# Side-chain changes in a minibinder against a Bacillus transglutaminase-like protein

A phenylalanine in a loop is the most distinctive residue of the site studied on this target, a transglutaminase-like superfamily protein from Bacillus. Around it lie strands bearing small and hydrophobic side chains, and helices that contribute leucines and lysines.

Target sequence: MLKVRVQVFLLLFYIDYLLDKKGLKETCEWIKTKKRKVTQDSVKPEELYKICEIIQTACNKHFLKDKALCLHQSLVGYYILSKNGYNVNMCVGASKVNFTAHAWIEFQERVINDTPDVKEAHNVLFSI

Starting 64-residue binder: QKKELKKKYAQFFRLFKYLPKGKKSKKAKKNEKKFTELLDYALKNGGDFDFELLKEIFQSFLND

Co-folded model of the target and the binder:
């Protein structure tokens, strides 16, 4: 719990730096190099909900809170969960009803860091 | 008008700023122009847009 909060604090600065300096493609590729073999495929989604809530809270209290929106939060979550052996995907999508974008994380086809309806409300642009 | 477009569709502008810019290649420059036109169309038409074109633009940038 406390370890995750410290990880989020440091990681948010680094991911923001990578996004600004290297761009989205290289940031995603860097995160993929940290991905571990899946070892946690029997856990319940509820365990991941709590981790994602901790990440969201830490991002909302961060110095970068005004910039650290759904993309940063999902990249941070994707990094932490993928590094710890959870088989997650990160999606970025466009709204079906207006021209807006959103990012979220899925575990076992479930949205774990947002309401379930974001998956139905968006068409996926890309996923990792 | 451009300022209003950026304000209304800030998520796509933030996302787009992390993609390669046009001066790096003809392909990137062409895709940047397409994205700008798509945003202008969406603003003028109540948020309507060609999703398949938008998807193609993003995937082209990410696969390069």
């Amino acid at each position: 719990m406390l370890k995750v909060r410290v990880q989020v604090f440091l990681l948010l600065f680094y991911i923001d730096y990578l996004l600004d300096k290297k761009g989205l493609k290289e940031t995603c590729e860097w995160i993929k190099t940290k991905k571990r073999k899946v070892t946690q495929d029997s856990v319940k989604p509820e365990e991941l909900y709590k981790i994602c809530e901790i990440i969201q809270t830490a991002c909302n209290k961060h110095f970068l809170k005004d910039k650290a929106l759904c993309l940063h939060q999902s990249l941070v979550g994707y990094y932490i969960l993928s590094k710890n052996g959870y088989n997650v995907n990160m999606c970025v999508g466009a709204s079906k009803v207006n021209f807006t974008a959103h990012a979220w994380i899925e575990f076992q086809e479930r949205v774990i860091n947002d309401t379930p309806d974001v998956k139905e409300a968006h068409n996926v642009l890309f996923s990792i | 008008q451009k300022k209003e477009l950026k304000k209304k569709y800030a998520q796509f502008f933030r996302l787009f700023k992390y993609l390669p810019k046009g001066k790096k290649s003809k392909k990137a420059k062409k895709n940047e122009k397409k994205f700008t036109e798509l945003l202008d169309y969406a603003l003028k038409n109540g948020g309507d847009f060609d999703f398949e074109l938008l998807k193609e633009i993003f995937q082209s940038f990410l696969n390069d």

All structures and effects on binding came from computational prediction, and none was measured. Each variant was made from, and compared with, the best design up to that point, called the working design.

## The target's strands and the Phe99 loop

The mutation Phe51Leu, in the binder's fourth helix, was predicted to weaken binding. The phenylalanine had lain across target Ala94, Asn123, Val124 and Leu125, whereas leucine reached only Asn123. The smaller side chain probably left part of this strand surface uncovered.

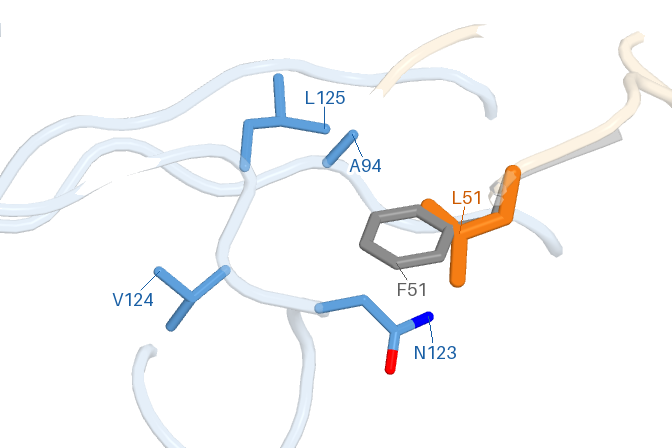
Phe51Leu near target Ala94, Asn123, Val124 and Leu125, with the old side chain gray, the new one orange and target residues blue. These views use one predicted model apiece and draw its polar contacts as dashes; the description keeps to bonds found in a majority of the models.

With Leu39Met, in the third helix, predicted binding was stronger, and this variant became the working design. Both side chains rested against target Phe99, but flexible methionine may have fitted the ring more closely. Nearby, binder Asp48 formed a salt bridge with target Lys96, and binder Leu5 and Phe49 reached target Phe99 and Ser95, respectively. Binder Phe51 lost target Val124.

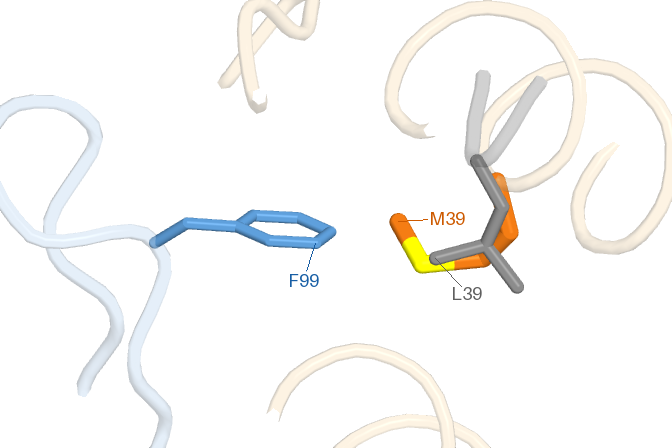
Leu39Met beside target Phe99.

A variant combining Leu15Val, Lys21Asn and Ala42Met showed weaker predicted binding. In the second helix, Val15 met target Ala101 but gave up Leu71 and Val92. Binder Lys21, in a loop, had hydrogen-bonded to the backbone of target Asp20, whereas asparagine only grazed that region. Met42 remained against target Phe99. Either loss could have mattered, but the mutations were not separated.

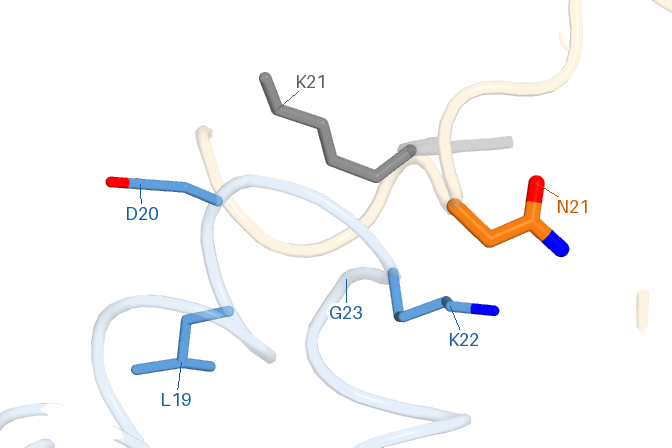
Lys21Asn with target Leu19, Asp20, Lys22 and Gly23.

Phe51Ala was predicted to weaken binding. Alanine lost target Ala94 and Leu125 and scarcely reached Asn123, while binder Lys8 lost its hydrogen bond to the backbone of target Asn98. As with leucine, shrinking this side chain on its own appeared to sacrifice useful packing.

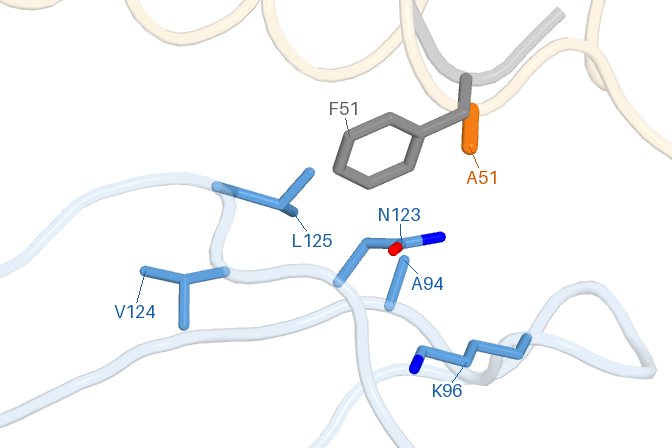
Phe51Ala with target Ala94, Lys96, Asn123, Val124 and Leu125.

Predicted binding was much weaker with Gly47Val, and the binder could not be placed reliably on the target. The glycine sat in a binder loop, just within reach of target Lys96 and Phe99. A branched side chain may have crowded this approach or prevented a backbone conformation accessible to glycine.

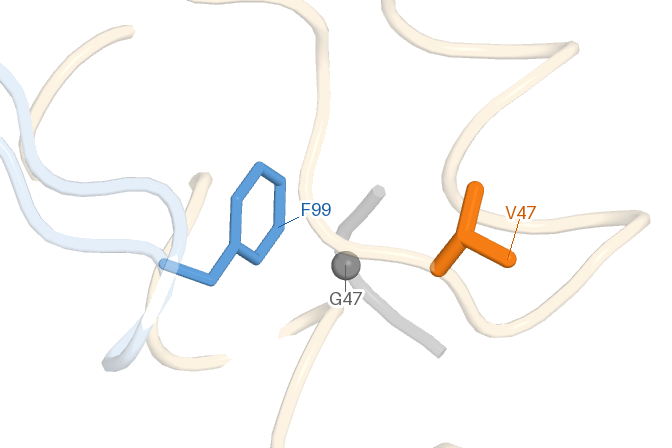
Gly47Val near target Phe99, with the variant laid onto the earlier design's pose.

Leu54Val, in the fourth helix, gave weaker predicted binding. Leucine had nestled against target Leu125, which the shorter valine only brushed. The salt bridge between binder Asp48 and target Lys96 also disappeared, as did the hold of binder Lys8 on the Phe99 loop. Valine's limited reach and lower helix propensity were both plausible causes.

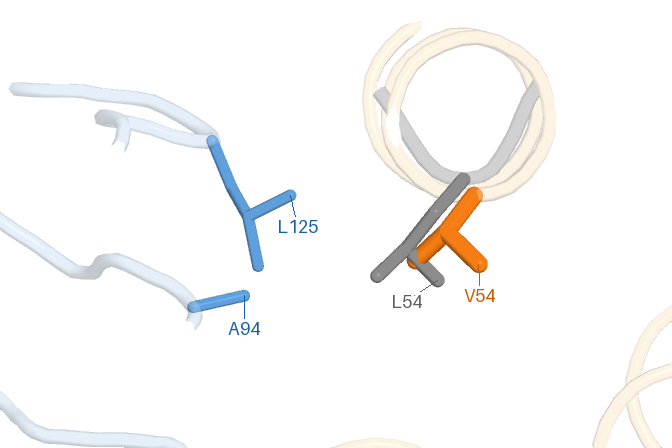
Leu54Val with target Ala94 and Leu125.

## The target's helical patch and the pocket around Phe99

Together, Leu19Thr and Ala42Gly were predicted to weaken binding greatly, leaving no dependable model of the complex. Binder Leu19 had supplied a hydrophobic contact with target Leu24, and binder Ala42 a methyl group against Phe99. Both replacements reduced nonpolar surface and could have destabilized their helices, so neither could be singled out.

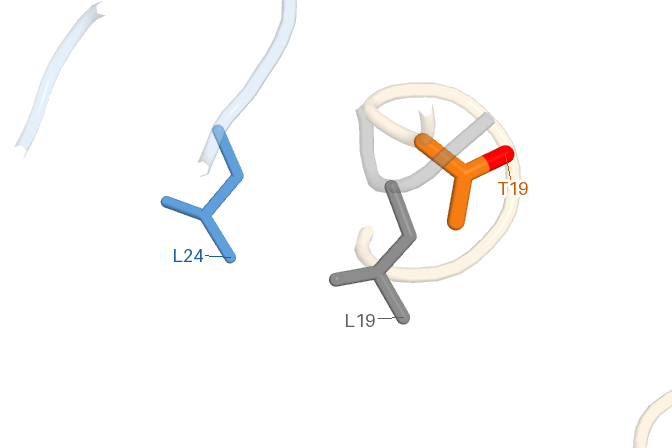
Leu19Thr beside target Leu24.

The combination of Lys8Arg, Phe49Arg and Asn63Gln also made predicted binding much weaker, and the binder's position became uncertain. Binder Lys8 had contacted target Asn98, Phe99 and Thr100, while binder Asn63 had only skimmed target Lys25. The loop residue Phe49 had lain against target Ala94, Ser95, Lys96 and Phe99. Placing a positive charge among nonpolar groups and beside a lysine seemed the likeliest problem, although this was not tested alone.

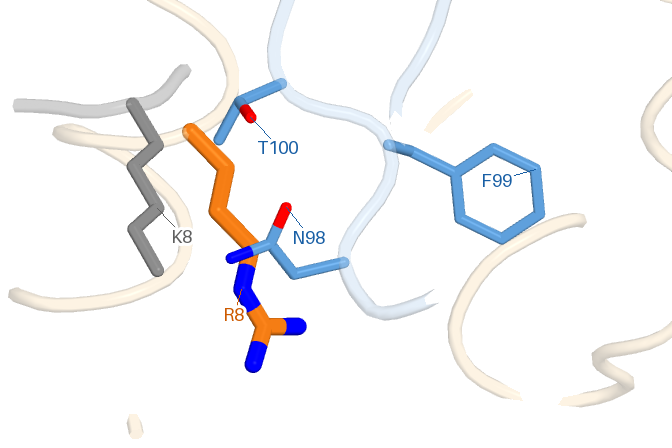
Lys8Arg with target Asn98, Phe99 and Thr100.

With Phe12Met and Phe49Tyr, predicted binding was much stronger, and both were carried forward. Met12, in the second helix, kept the phenylalanine's contacts with target Ala94, Phe99, Thr100 and Ala101. Tyr49 stayed against target Ala94 and Phe99, exchanged Lys96 for Asn98 and hydrogen-bonded to the backbone of Ser95.

The surroundings of target Phe99 changed too: binder Phe35 and Leu38 closed against it, Gly47 formed a backbone-to-backbone hydrogen bond with it, and Leu5 and Lys8 withdrew. A flexible side chain at position 12 and an added hydroxyl at position 49 may jointly have allowed a snugger fit.

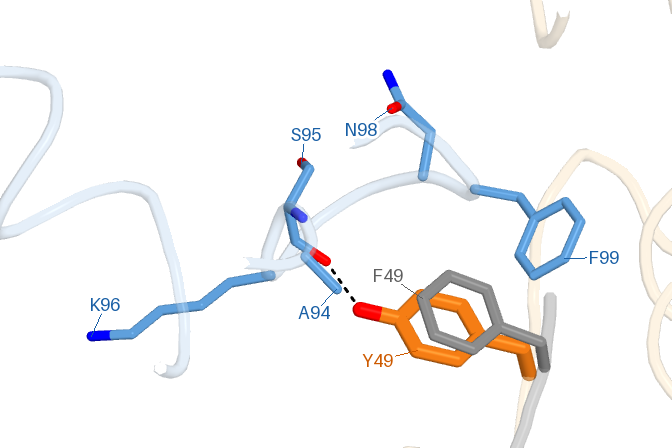
Phe49Tyr with target Ala94, Ser95, Lys96, Asn98 and Phe99.

## The binder's second helix and its neighbors

Gln11Ala, Leu15Ile and Phe51Ala were together predicted to strengthen binding, and all three entered the working design. Ile15 retained target Leu71 and Val92 and added Ala101 and His102, while Ala11 lightly touched Thr100 and Ala101. In the same helix, Arg14 reached target Leu69 and Tyr18 reached His72. Binder Tyr49 gained a hydrogen bond to the backbone of target Ala94.

Ala51 kept only target Asn123. Because Phe51Ala alone had been unfavorable, closer seating of the second helix may have outweighed its cost, or that cost may have changed once Met12 and Tyr49 were present.

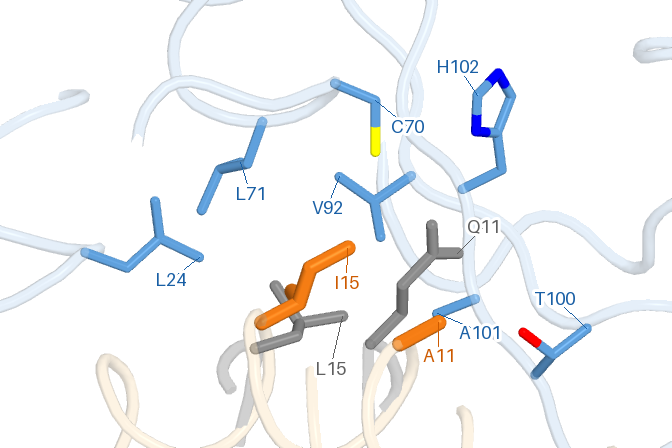
Leu15Ile and Gln11Ala with target Leu24, Cys70, Leu71, Val92, Thr100, Ala101 and His102.

For Ile15Arg, Lys23Leu and Leu54Tyr combined, predicted binding was far weaker, with no trustworthy arrangement of the two chains. Arginine introduced a long, charged side chain where isoleucine had covered a largely hydrophobic patch, and tyrosine may have been too bulky beside target Leu125. Any benefit of removing the positive charge of binder Lys23, close to target Lys25, could not be judged.

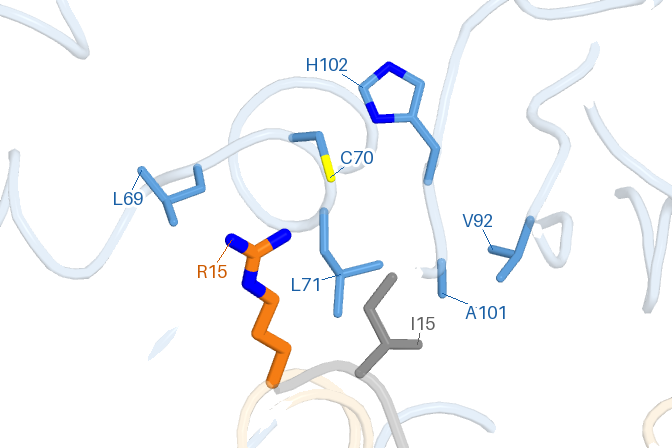
Ile15Arg with target Leu69, Cys70, Leu71, Val92, Ala101 and His102.

Ala11Asp with Phe35Lys was predicted to weaken binding markedly. Asp11 made only glancing contact with target Leu69 and Ala101, and Lys35 no longer held Phe99 as the aromatic ring had. Binder Phe16 reached target Phe99, but Met12, Arg14 and Ile15 lost target Thr100, Leu69 and Leu71, respectively. Both new charges probably suited these nonpolar surroundings poorly.

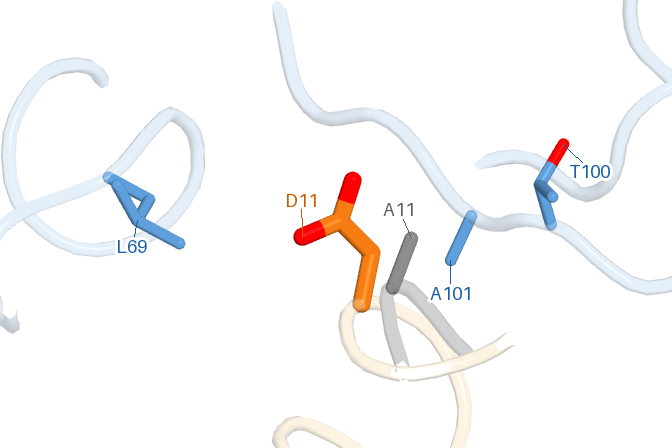
Ala11Asp with target Leu69, Thr100 and Ala101.

## The binder's fourth helix, loops and outer contacts

Weaker predicted binding followed Ala51Val and Leu54Met. Val51 touched only target Asn123, as alanine had, while Met54 kept Leu125 and extended to Phe99. However, binder Leu38 lost target Phe99, and Tyr49 lost both its packing against Ser95 and its hydrogen bond to Ala94. The substitutions may have nudged well-placed neighbors aside.

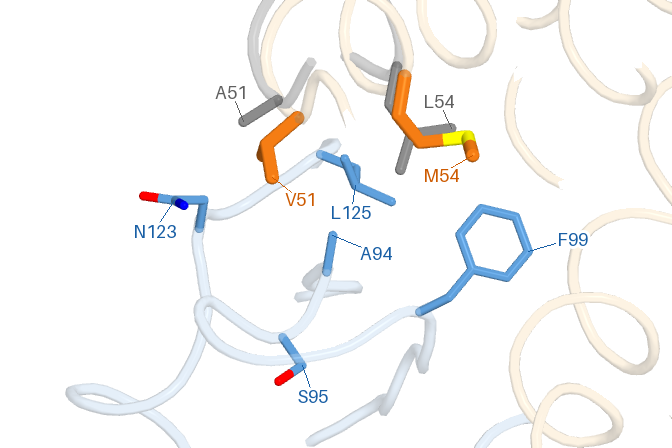
Leu54Met and Ala51Val with target Ala94, Ser95, Phe99, Asn123 and Leu125.

A variant carrying Tyr9Val, Tyr18Lys and Tyr49Phe had much weaker predicted binding and could not be positioned with confidence. Binder Tyr9 had flanked target Phe99, and Tyr18 had covered target Leu19, Leu24, Leu71 and His72. Tyr49 had hydrogen-bonded to target Asn123 and the backbones of Ala94 and Ser95, and phenylalanine lacked its hydroxyl. Earlier designs had accommodated Phe49, which suggested that losing the other two rings contributed.

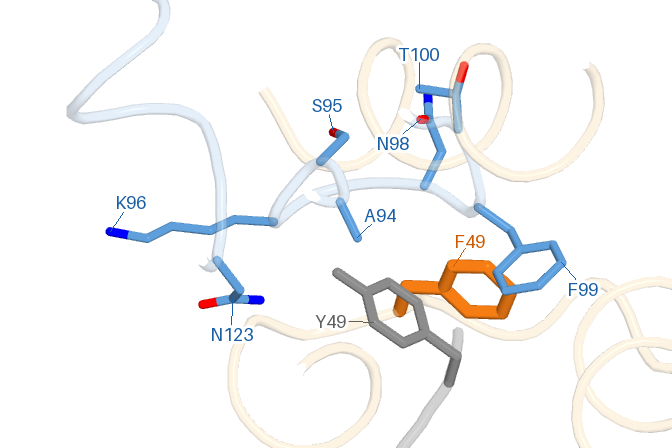
Tyr49Phe with target Ala94, Ser95, Lys96, Asn98, Phe99, Thr100 and Asn123, with the variant laid onto the earlier design's pose.

Tyr9Ala and Leu19Asn together were predicted to weaken binding severely. Neither new side chain stayed in touch with the target, whereas their predecessors had contacted Phe99 and Leu24, respectively. Binder Tyr18 also lost target Leu19 and its backbone hydrogen bond to Leu24, and Ile15 lost His102. Removing packing near both ends of the second helix probably loosened its seating.

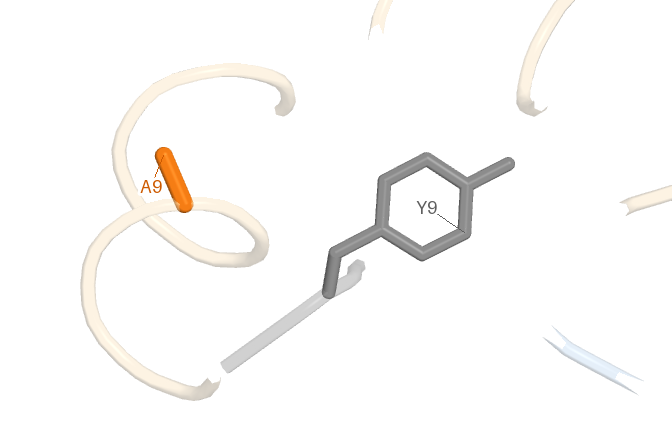
Tyr9Ala, with the old binder laid onto the new pose and no target residue close enough to be drawn.

With Ala10Pro, predicted binding was weaker. Neither residue made lasting contact with the target, so direct interactions did not explain the result. Proline may have altered the start of the second helix, since binder Ala11 moved against target Ala101 while Ile15 lost His102.

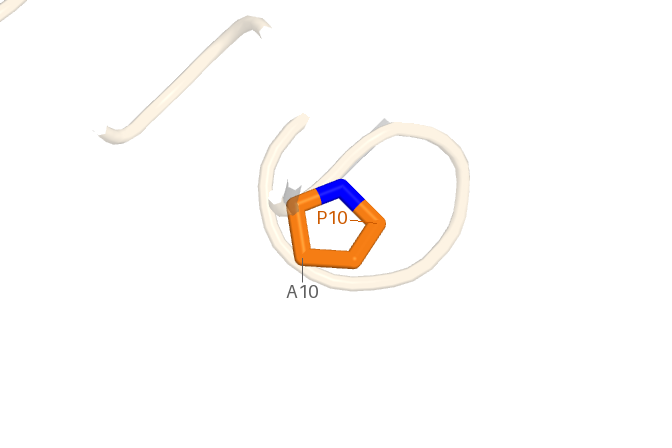
Ala10Pro, with no target residue close enough to be drawn.

## The assembled interface

The best design overall carried Gln11Ala, Phe12Met, Leu15Ile, Leu39Met, Phe49Tyr and Phe51Ala. Its predicted binding was much stronger than that of the starting design, and its interface was modelled with confidence.

Final binder sequence: QKKELKKKYAAMFRIFKYLPKGKKSKKAKKNEKKFTELMDYALKNGGDYDAELLKEIFQSFLND

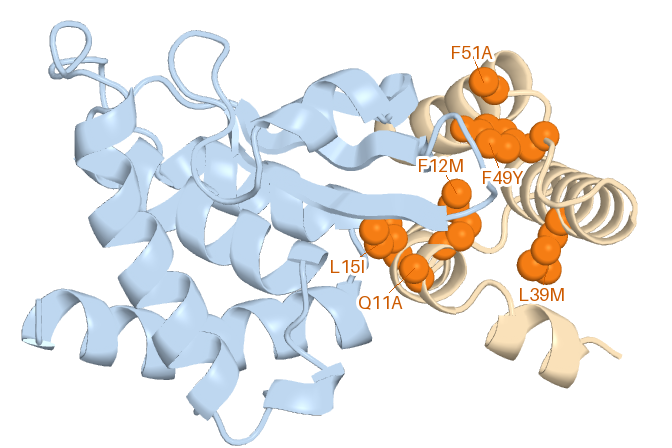
The whole final complex, with the target pale blue, the binder pale orange and side chains that differ from the start shown as orange spheres.

The predictions favored enclosing target Phe99 with aromatic and aliphatic side chains, supplied by binder Tyr9, Met12, Phe35, Leu38, Met39 and Ala42. In the adjoining binder loop, they favored glycine at position 47 and, alongside Met12, a tyrosine at position 49 able to hydrogen-bond to the target strand.

Across target Leu24, Leu71, Val92 and His102, the preferred binder surface comprised Ile15, aromatic Tyr18 and Leu19, with a small alanine at position 11. Target Leu125 was best matched by leucine at binder position 54, beside the unvaried Phe58. Position 51 depended on context, as reducing its ring was unfavorable alone but accepted with other changes.

The predictions disfavored valine at binder positions 47 and 54, proline at position 10, and variants that placed charges at positions 11, 15, 18, 35 or 49 or stripped nonpolar surface from positions 9 and 19. Because many mutations were made in combination, the clearest preference was for continuous, closely fitted hydrophobic packing, supported by hydrogen bonds to the target's backbone.